# Designing a minibinder for a cyanobacterial DUF11 protein

The target is a DUF11 domain-containing protein from Cyanophyceae, possibly just one domain of it. Its modelled site combines beta strands, which offer backbone hydrogen bonds and nonpolar side chains, with loops that include a long, largely hydrophobic N-terminal stretch.

Target sequence: MKRQFAVGLGVTALLLTMPFASKLPVVAGLFDSNVAIAKAAQHPKVQLALLGEKQVISKDAQGKETISWQGGSQLAVQAGDVLRYRLMGKNEGDRPVNNLTLNQPIPKSTVFILKSAKANASQAAQITYSIDGGRSFVETPTVQVKLANGKVETRPAPAEAYTHIRWKLSKTLAAKAPVTAEYQVKVR

Starting binder, 68 residues: MELIPIKLDPKEYKMIIDLIAKENGKKPLRFSFYKDNKTRTQFIFAEYPDGTLEVTGLQELKLKKKKK

Co-folded model of the target and the binder:
């Protein structure tokens, strides 16, 4: 039996990422506004927005190339575009949030730009990556390469292998404190 | 930006919790699902017994149509 549909059931992160969430009858209905409307005032512990922006290169009045970022609610992109994703948040509550971890699946139609991930928070964040669909995370992903002489060599994982990025705050996110995380990808 | 809670019936909620537990080898204490209508994004908040609050952001990437 092929594993192709079990991919949607075998990996929770894949089940919950777009467009994979649409493969379950129940989850597919969550994008319909009539089903997804919630009346209860349940506020999340951290207010968050995820913004995608396309890199635009232009010249200023002096002829110098400058980089700017074009965003919007429906970001339309094509092969070769560089995108920046920013996760922008704030603890709007009156209590600290402990052990906050931000997790971002890398869109399949893109390739992670190595070393582009960063965070700006009141304290340091540990950044780890997955090359196995979110099942494990390490700071420096590697692959094993078997050489012609039979020896095994460990090499850095190629950018194309990256599937997820995770930011783990090392300390609490204080009440009213902001947090941001970002990374860049290139559209295939 | 304002996140809107997505309400799941108890059977849907349990199914998703059980899937997360089976796949990740640890069961979250609770799981909350939100959407942002302005950006068509979703956020999944998972709280674990070790005190971890894990947030996953989901956004659909729209490719431009090829004209040719």

All structures and binding effects here are computed estimates, and only experiments could confirm them. Each round makes one substitution in the binder and compares it with the baseline, the best design up to that point.

## The helix and the third strand

Round 1. What happens on changing Ile16 to Trp, at a helix position with no steady hold on the target?

Result: Predicted binding is much stronger, and this variant becomes the baseline. Trp16 lies against target Leu15, Pro25 and Val27, probably because its broad ring reaches nonpolar surface that isoleucine cannot. The binder also shifts, bringing its Ile4 against target Ile37 and its Pro5 into a backbone hydrogen bond with target Ala38, so the gain may extend beyond the ring itself.

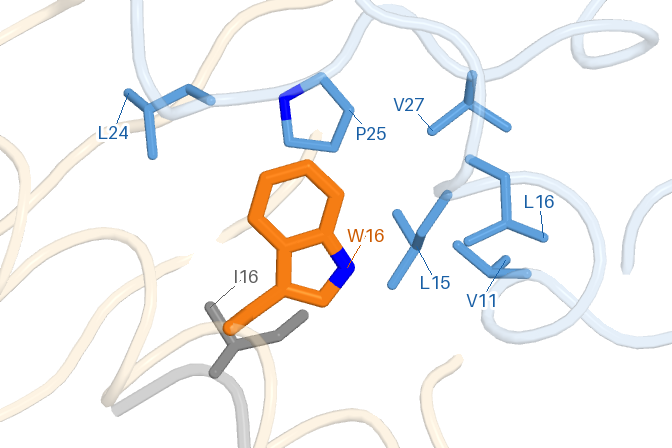
Ile16 to Trp near target Leu15, Pro25 and Val27, with the old side chain gray, the new one orange and target residues blue. Dashes in these pictures mark polar contacts in a single prediction; only those that persist from model to model count as bonds in the text.

Round 2. Gly57, in the third strand, hydrogen-bonds through its backbone to target Gln104. What does Gly57 to Asn do?

Result: The modelled interface deteriorates sharply. Asn57 bonds to target Asn103 and Gln104 and touches Leu87, but the binder moves and its Pro5 leaves target Ala38. Fitting a side chain here may disturb the rest of the interface.

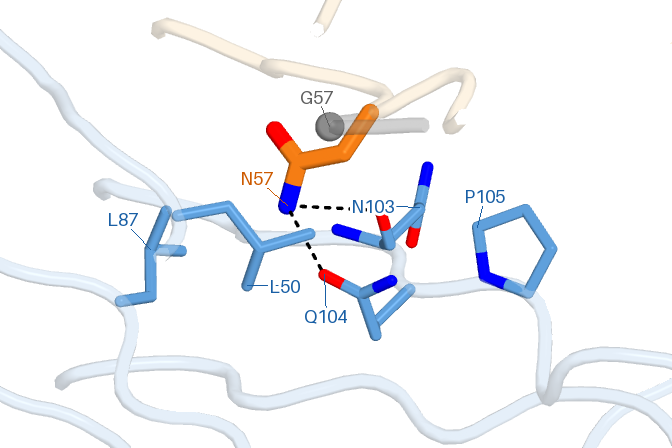
Gly57 to Asn, with target Leu87, Asn103 and Gln104.

Round 3. Leu19, on the helix, rests against target Pro25. How does Leu19 to Tyr fare?

Result: The substitution is predicted to be deleterious. Tyr19 meets target Met18 and Lys23 instead, hydrogen-bonding to the Lys23 backbone. Binder Trp16 loses target Val27, and binder Glu23 loses target Lys23 and Leu24, suggesting that the larger ring unsettles its neighbors.

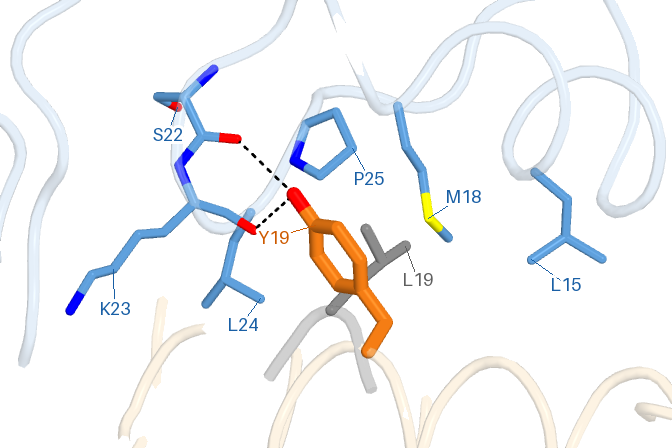
Leu19 to Tyr, with target Met18, Lys23 and Pro25.

## The N-terminal loop and the strand pairing

Round 4. Ile4, in the binder's N-terminal loop, touches target Ile37. What follows from Ile4 to Val?

Result: This is computed to be highly unfavorable, and the variant cannot be placed reliably on the target. Valine is one carbon shorter and may reach Ile37 less well, but without a dependable structure the cause stays uncertain.

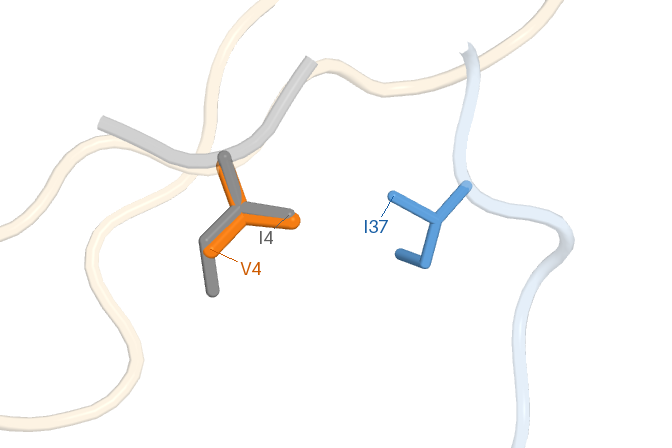
Ile4 to Val beside target Ile37, with the variant laid onto the earlier design's pose.

Round 5. Glu54 forms a salt bridge with target Arg166 and lies against Thr101 and Asn103. What is the effect of Glu54 to Ser?

Result: Predicted binding is far weaker. Ser54 hydrogen-bonds to target Asn103, but the salt bridge is gone and the binder shifts, losing its contacts with target Ile37 and Ala38. Serine likely lacks both the charge and the reach needed to engage the arginine.

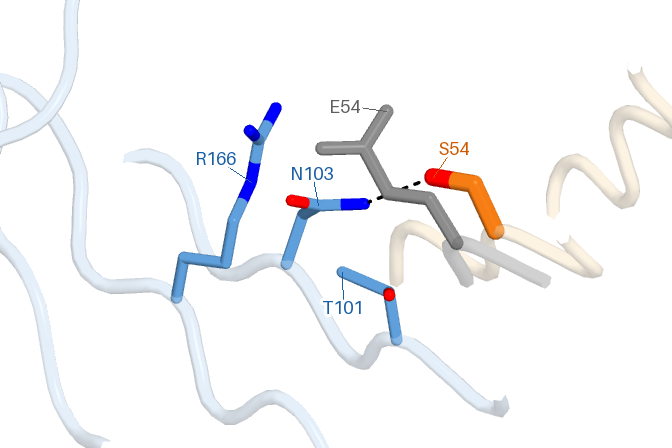
Glu54 to Ser, with target Thr101, Asn103 and Arg166.

Round 6. Thr56 hydrogen-bonds to target Asn103 and touches Leu24 and Pro105. How does the design respond to Thr56 to Arg?

Result: The modelled interface deteriorates greatly. Arg56 only leans on target Asn103, without the hydrogen bond, and the binder changes position. Threonine favors strands and offers both a hydroxyl and a methyl group, which probably suits this mixed surface better than a long, charged chain.

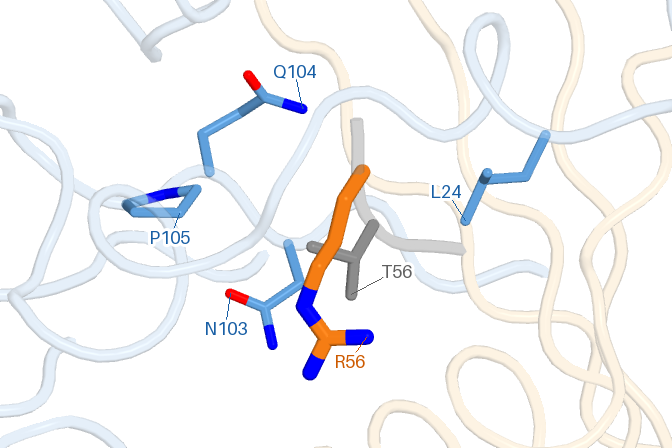
Thr56 to Arg, with target Leu24, Asn103 and Pro105.

Round 7. Leu53 pairs its backbone with target Asn99 and Thr101 and contacts Leu100. What comes of Leu53 to Ile?

Result: The swap is predicted to be severely deleterious, and no trustworthy binding arrangement emerges. The two residues are the same size, but isoleucine branches nearer the backbone. That might interfere with strand pairing, though there are no reliable contacts to confirm it.

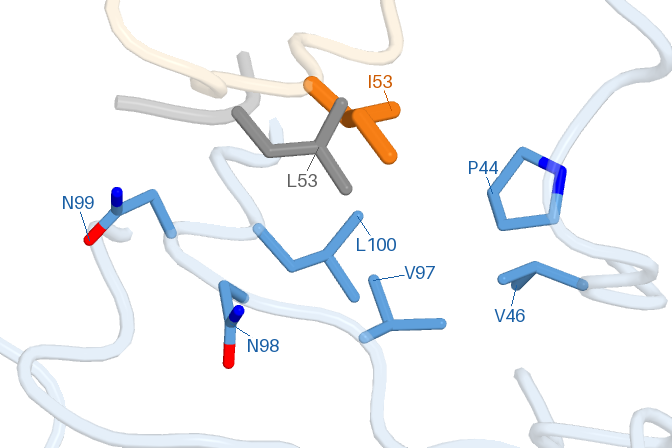
Leu53 to Ile, with target Val97, Asn99 and Leu100.

Round 8. Leu8, in the N-terminal loop, only grazes target Val11. What about Leu8 to Ile?

Result: The substitution is predicted to be neutral, and the baseline stays. Ile8 makes no lasting target contact, so there may be little at stake here. Binder Pro5 and Lys7 lose their backbone bonds to target Ala38 and Ala36, while binder Glu47 gains a salt bridge with target Lys45. Losing the Ala38 contact therefore need not, by itself, mean a poorer prediction.

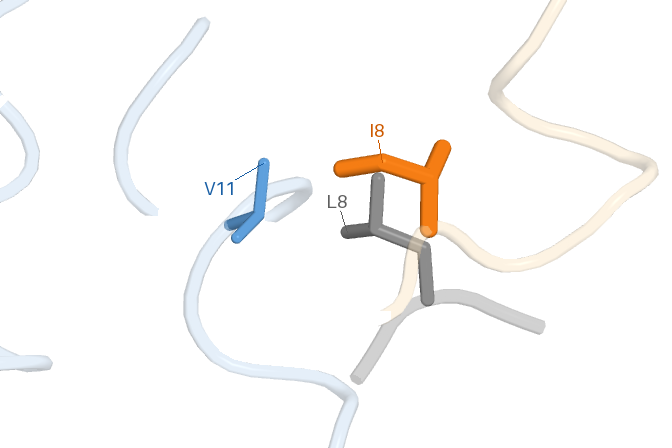
Leu8 to Ile beside target Val11.

## Along the helix and the strand's side chains

Round 9. Glu23, on the helix, hydrogen-bonds to target Ser22, His164 and the Lys23 backbone, and touches Leu24. What does Glu23 to Met bring?

Result: Predicted binding is much weaker. Met23 is left with a bond from its backbone to target His164, and the binder shifts. Methionine has the length but no carboxylate, so it probably cannot hold this polar network together.

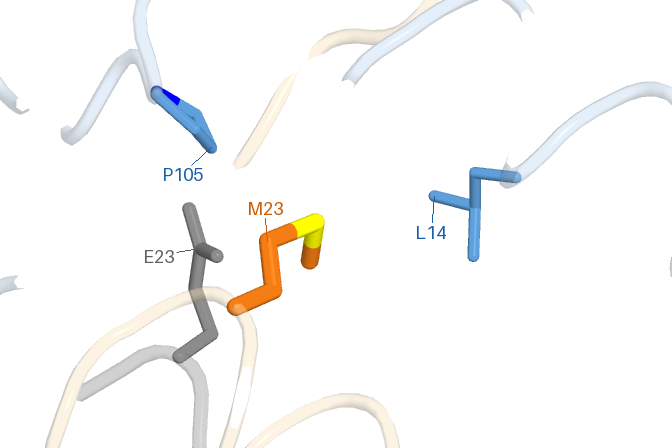
Glu23 to Met, with target Leu14 and Pro105 and the old binder laid onto the new pose.

Round 10. Val55 pairs its backbone with target Thr101 and Asn103 while its side chain meets Leu48. How does Val55 to Ile turn out?

Result: It is computed to be favorable and becomes the new baseline, alongside Trp16. Ile55 keeps the backbone bonds and the Leu48 contact, and also reaches target Val46, Leu100 and Leu102. The extra carbon seems to fill a hydrophobic hollow while preserving valine's strand-friendly branching.

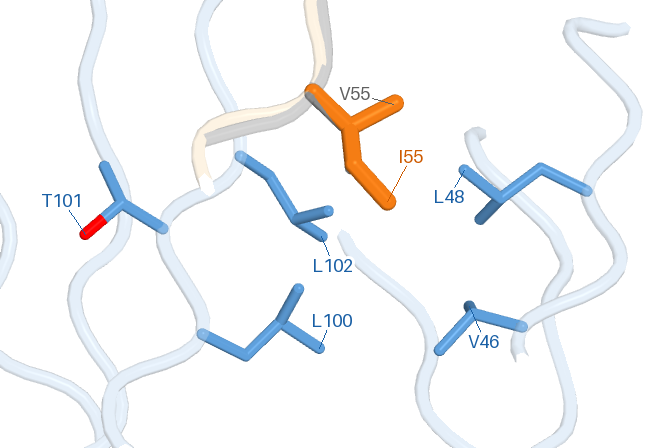
Val55 to Ile among target Val46, Leu48, Leu100 and Leu102.

Round 11. Lys22, on the helix, lies along target Lys23. Where does Lys22 to Arg lead?

Result: The modelled interface deteriorates. Arg22 touches target Ala21 instead, while binder Leu19, Glu23 and Asn24 lose their respective links to target Pro25, Ser22 and Arg166. The charge is unchanged, so the bulkier tip may be disturbing how the helix sits.

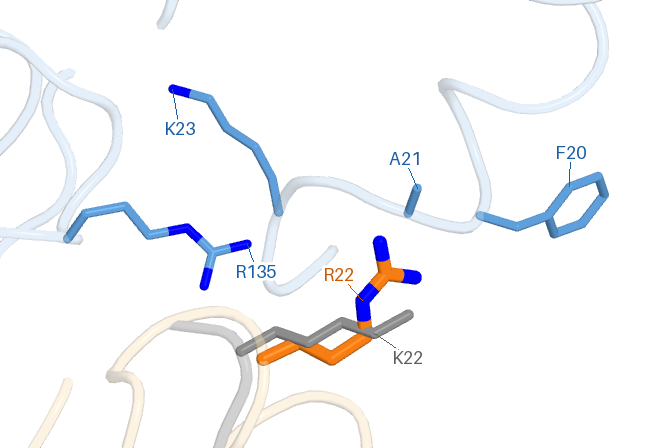
Lys22 to Arg, with target Ala21 and Lys23.

Round 12. With Ile55 nearby, Gly57 still bonds through its backbone to target Gln104. What does Gly57 to Asn do in this setting?

Result: It is again computed to be very unfavorable. Asn57 makes a backbone bond with target Asn103 but none with Gln104, and the binder's helix loses contacts with target Ser22, Lys23 and Pro25. Both attempts suggest that glycine's small size or flexibility matters here.

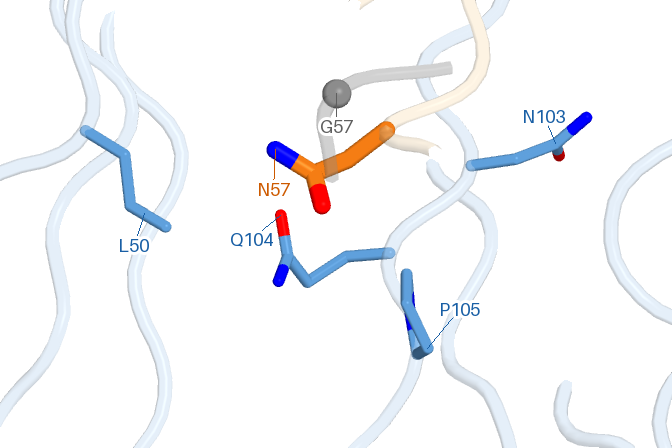
Gly57 to Asn, with target Asn103, Gln104 and Pro105.

Round 13. Leu19 still sits against target Pro25. How does Leu19 to Tyr fare on the Ile55 baseline?

Result: Predicted binding is weaker, this time by a wide margin. Tyr19 meets target Leu14, the binder shifts, and its Trp16 gives up target Pro25 while gaining Leu15 and Met18. Tyrosine finds different partners in the two attempts, yet each time leaves Pro25 and disturbs Trp16, so leucine is likely the better fit.

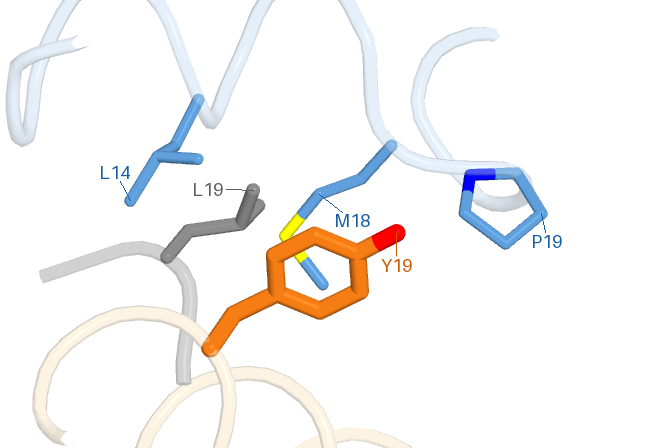
Leu19 to Tyr, with target Leu14, Met18 and Pro19 and the old binder laid onto the new pose.

Round 14. Glu23 retains its hydrogen bonds to target Ser22, Lys23 and His164. What is the effect of Glu23 to Ile?

Result: This is predicted to be strongly deleterious. Ile23 merely brushes target Gly133, Gly134 and Arg135, and the binder is repositioned. As with methionine, the likely problem is a nonpolar side chain where hydrogen bonds are needed.

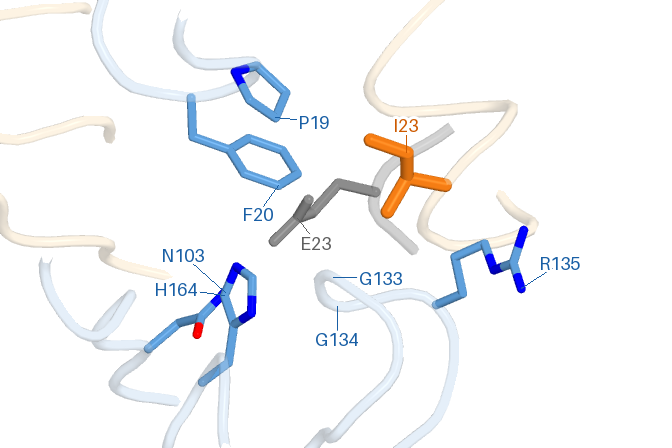
Glu23 to Ile, with target Gly133, Gly134, Arg135 and His164.

## The C-terminal loop

Round 15. Gln59, just past the third strand, hydrogen-bonds to the backbone of target Leu50. What happens with Gln59 to Ser?

Result: The modelled interface deteriorates markedly. Ser59 touches target Leu50 and makes a backbone bond with Ala6, but the original bond is lost. The binder also shifts, releasing target Val35 and Ile37. Serine may be too short to stand in for glutamine's amide.

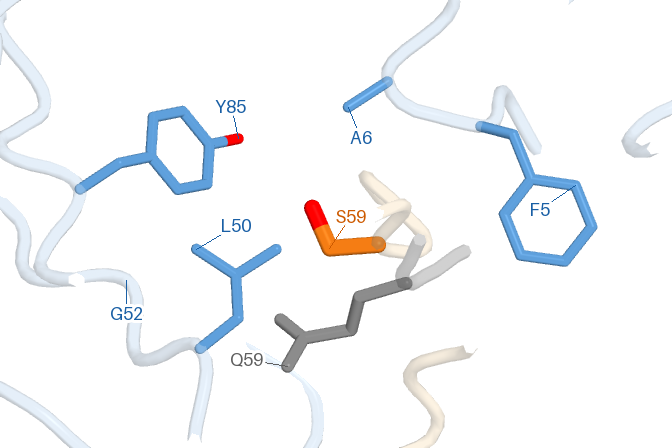
Gln59 to Ser, with target Ala6 and Leu50.

Round 16. Lys68, the binder's last residue, has no consistent target partner. What does Lys68 to Gln do?

Result: Predicted binding is essentially unchanged, and the baseline is kept. Gln68 also has no steady partner, which probably explains why removing the charge matters so little.

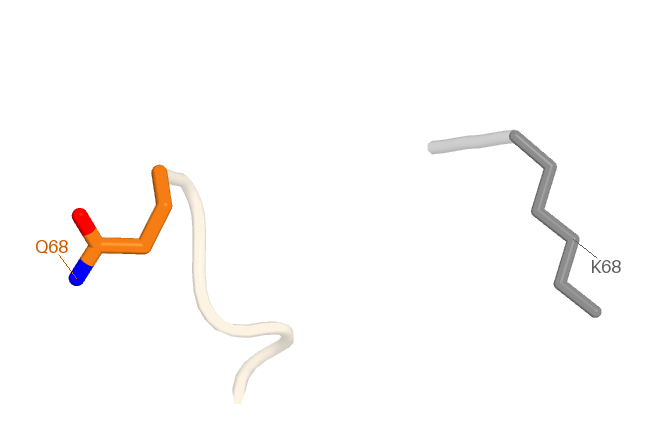
Lys68 to Gln, with the old binder laid onto the new pose and no target residue close enough to draw.

## The whole interface

The best design is the one from round 10, carrying Ile16 to Trp and Val55 to Ile. Its predicted binding is much stronger than the starting binder's, and its interface is modelled with confidence.

Final binder: MELIPIKLDPKEYKMWIDLIAKENGKKPLRFSFYKDNKTRTQFIFAEYPDGTLEITGLQELKLKKKKK

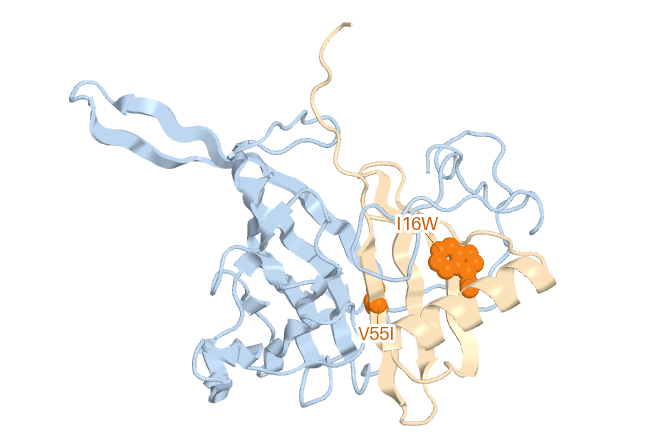
The final complex, with the target pale blue, the binder pale orange and the side chains that differ from the start as orange spheres.

The predictions favor a binder whose third strand pairs with target Asn99, Thr101 and Asn103. Along that strand they favor leucine at 53, glutamate at 54 facing target Arg166, isoleucine at 55 in the hydrophobic hollow, threonine at 56 and glycine at 57. Just beyond it, glutamine at 59 reaches the backbone of target Leu50.

On the helix, they favor a large aromatic tryptophan at 16 and leucine at 19 around target Pro25, lysine at 22, and hydrogen-bonding glutamate at 23. In the N-terminal loop, isoleucine at 4 is preferred against target Ile37. Positions 8 and 68 tolerate the substitutions tried.

The predictions argue against shortening the side chains at 4, 54 and 59, adding bulk at 19, 22, 56 or 57, and making 23 nonpolar. Even a conservative swap, such as isoleucine at 53, can be costly. Added hydrophobic bulk is favored where it reaches unused nonpolar surface while the strand pairing stays intact.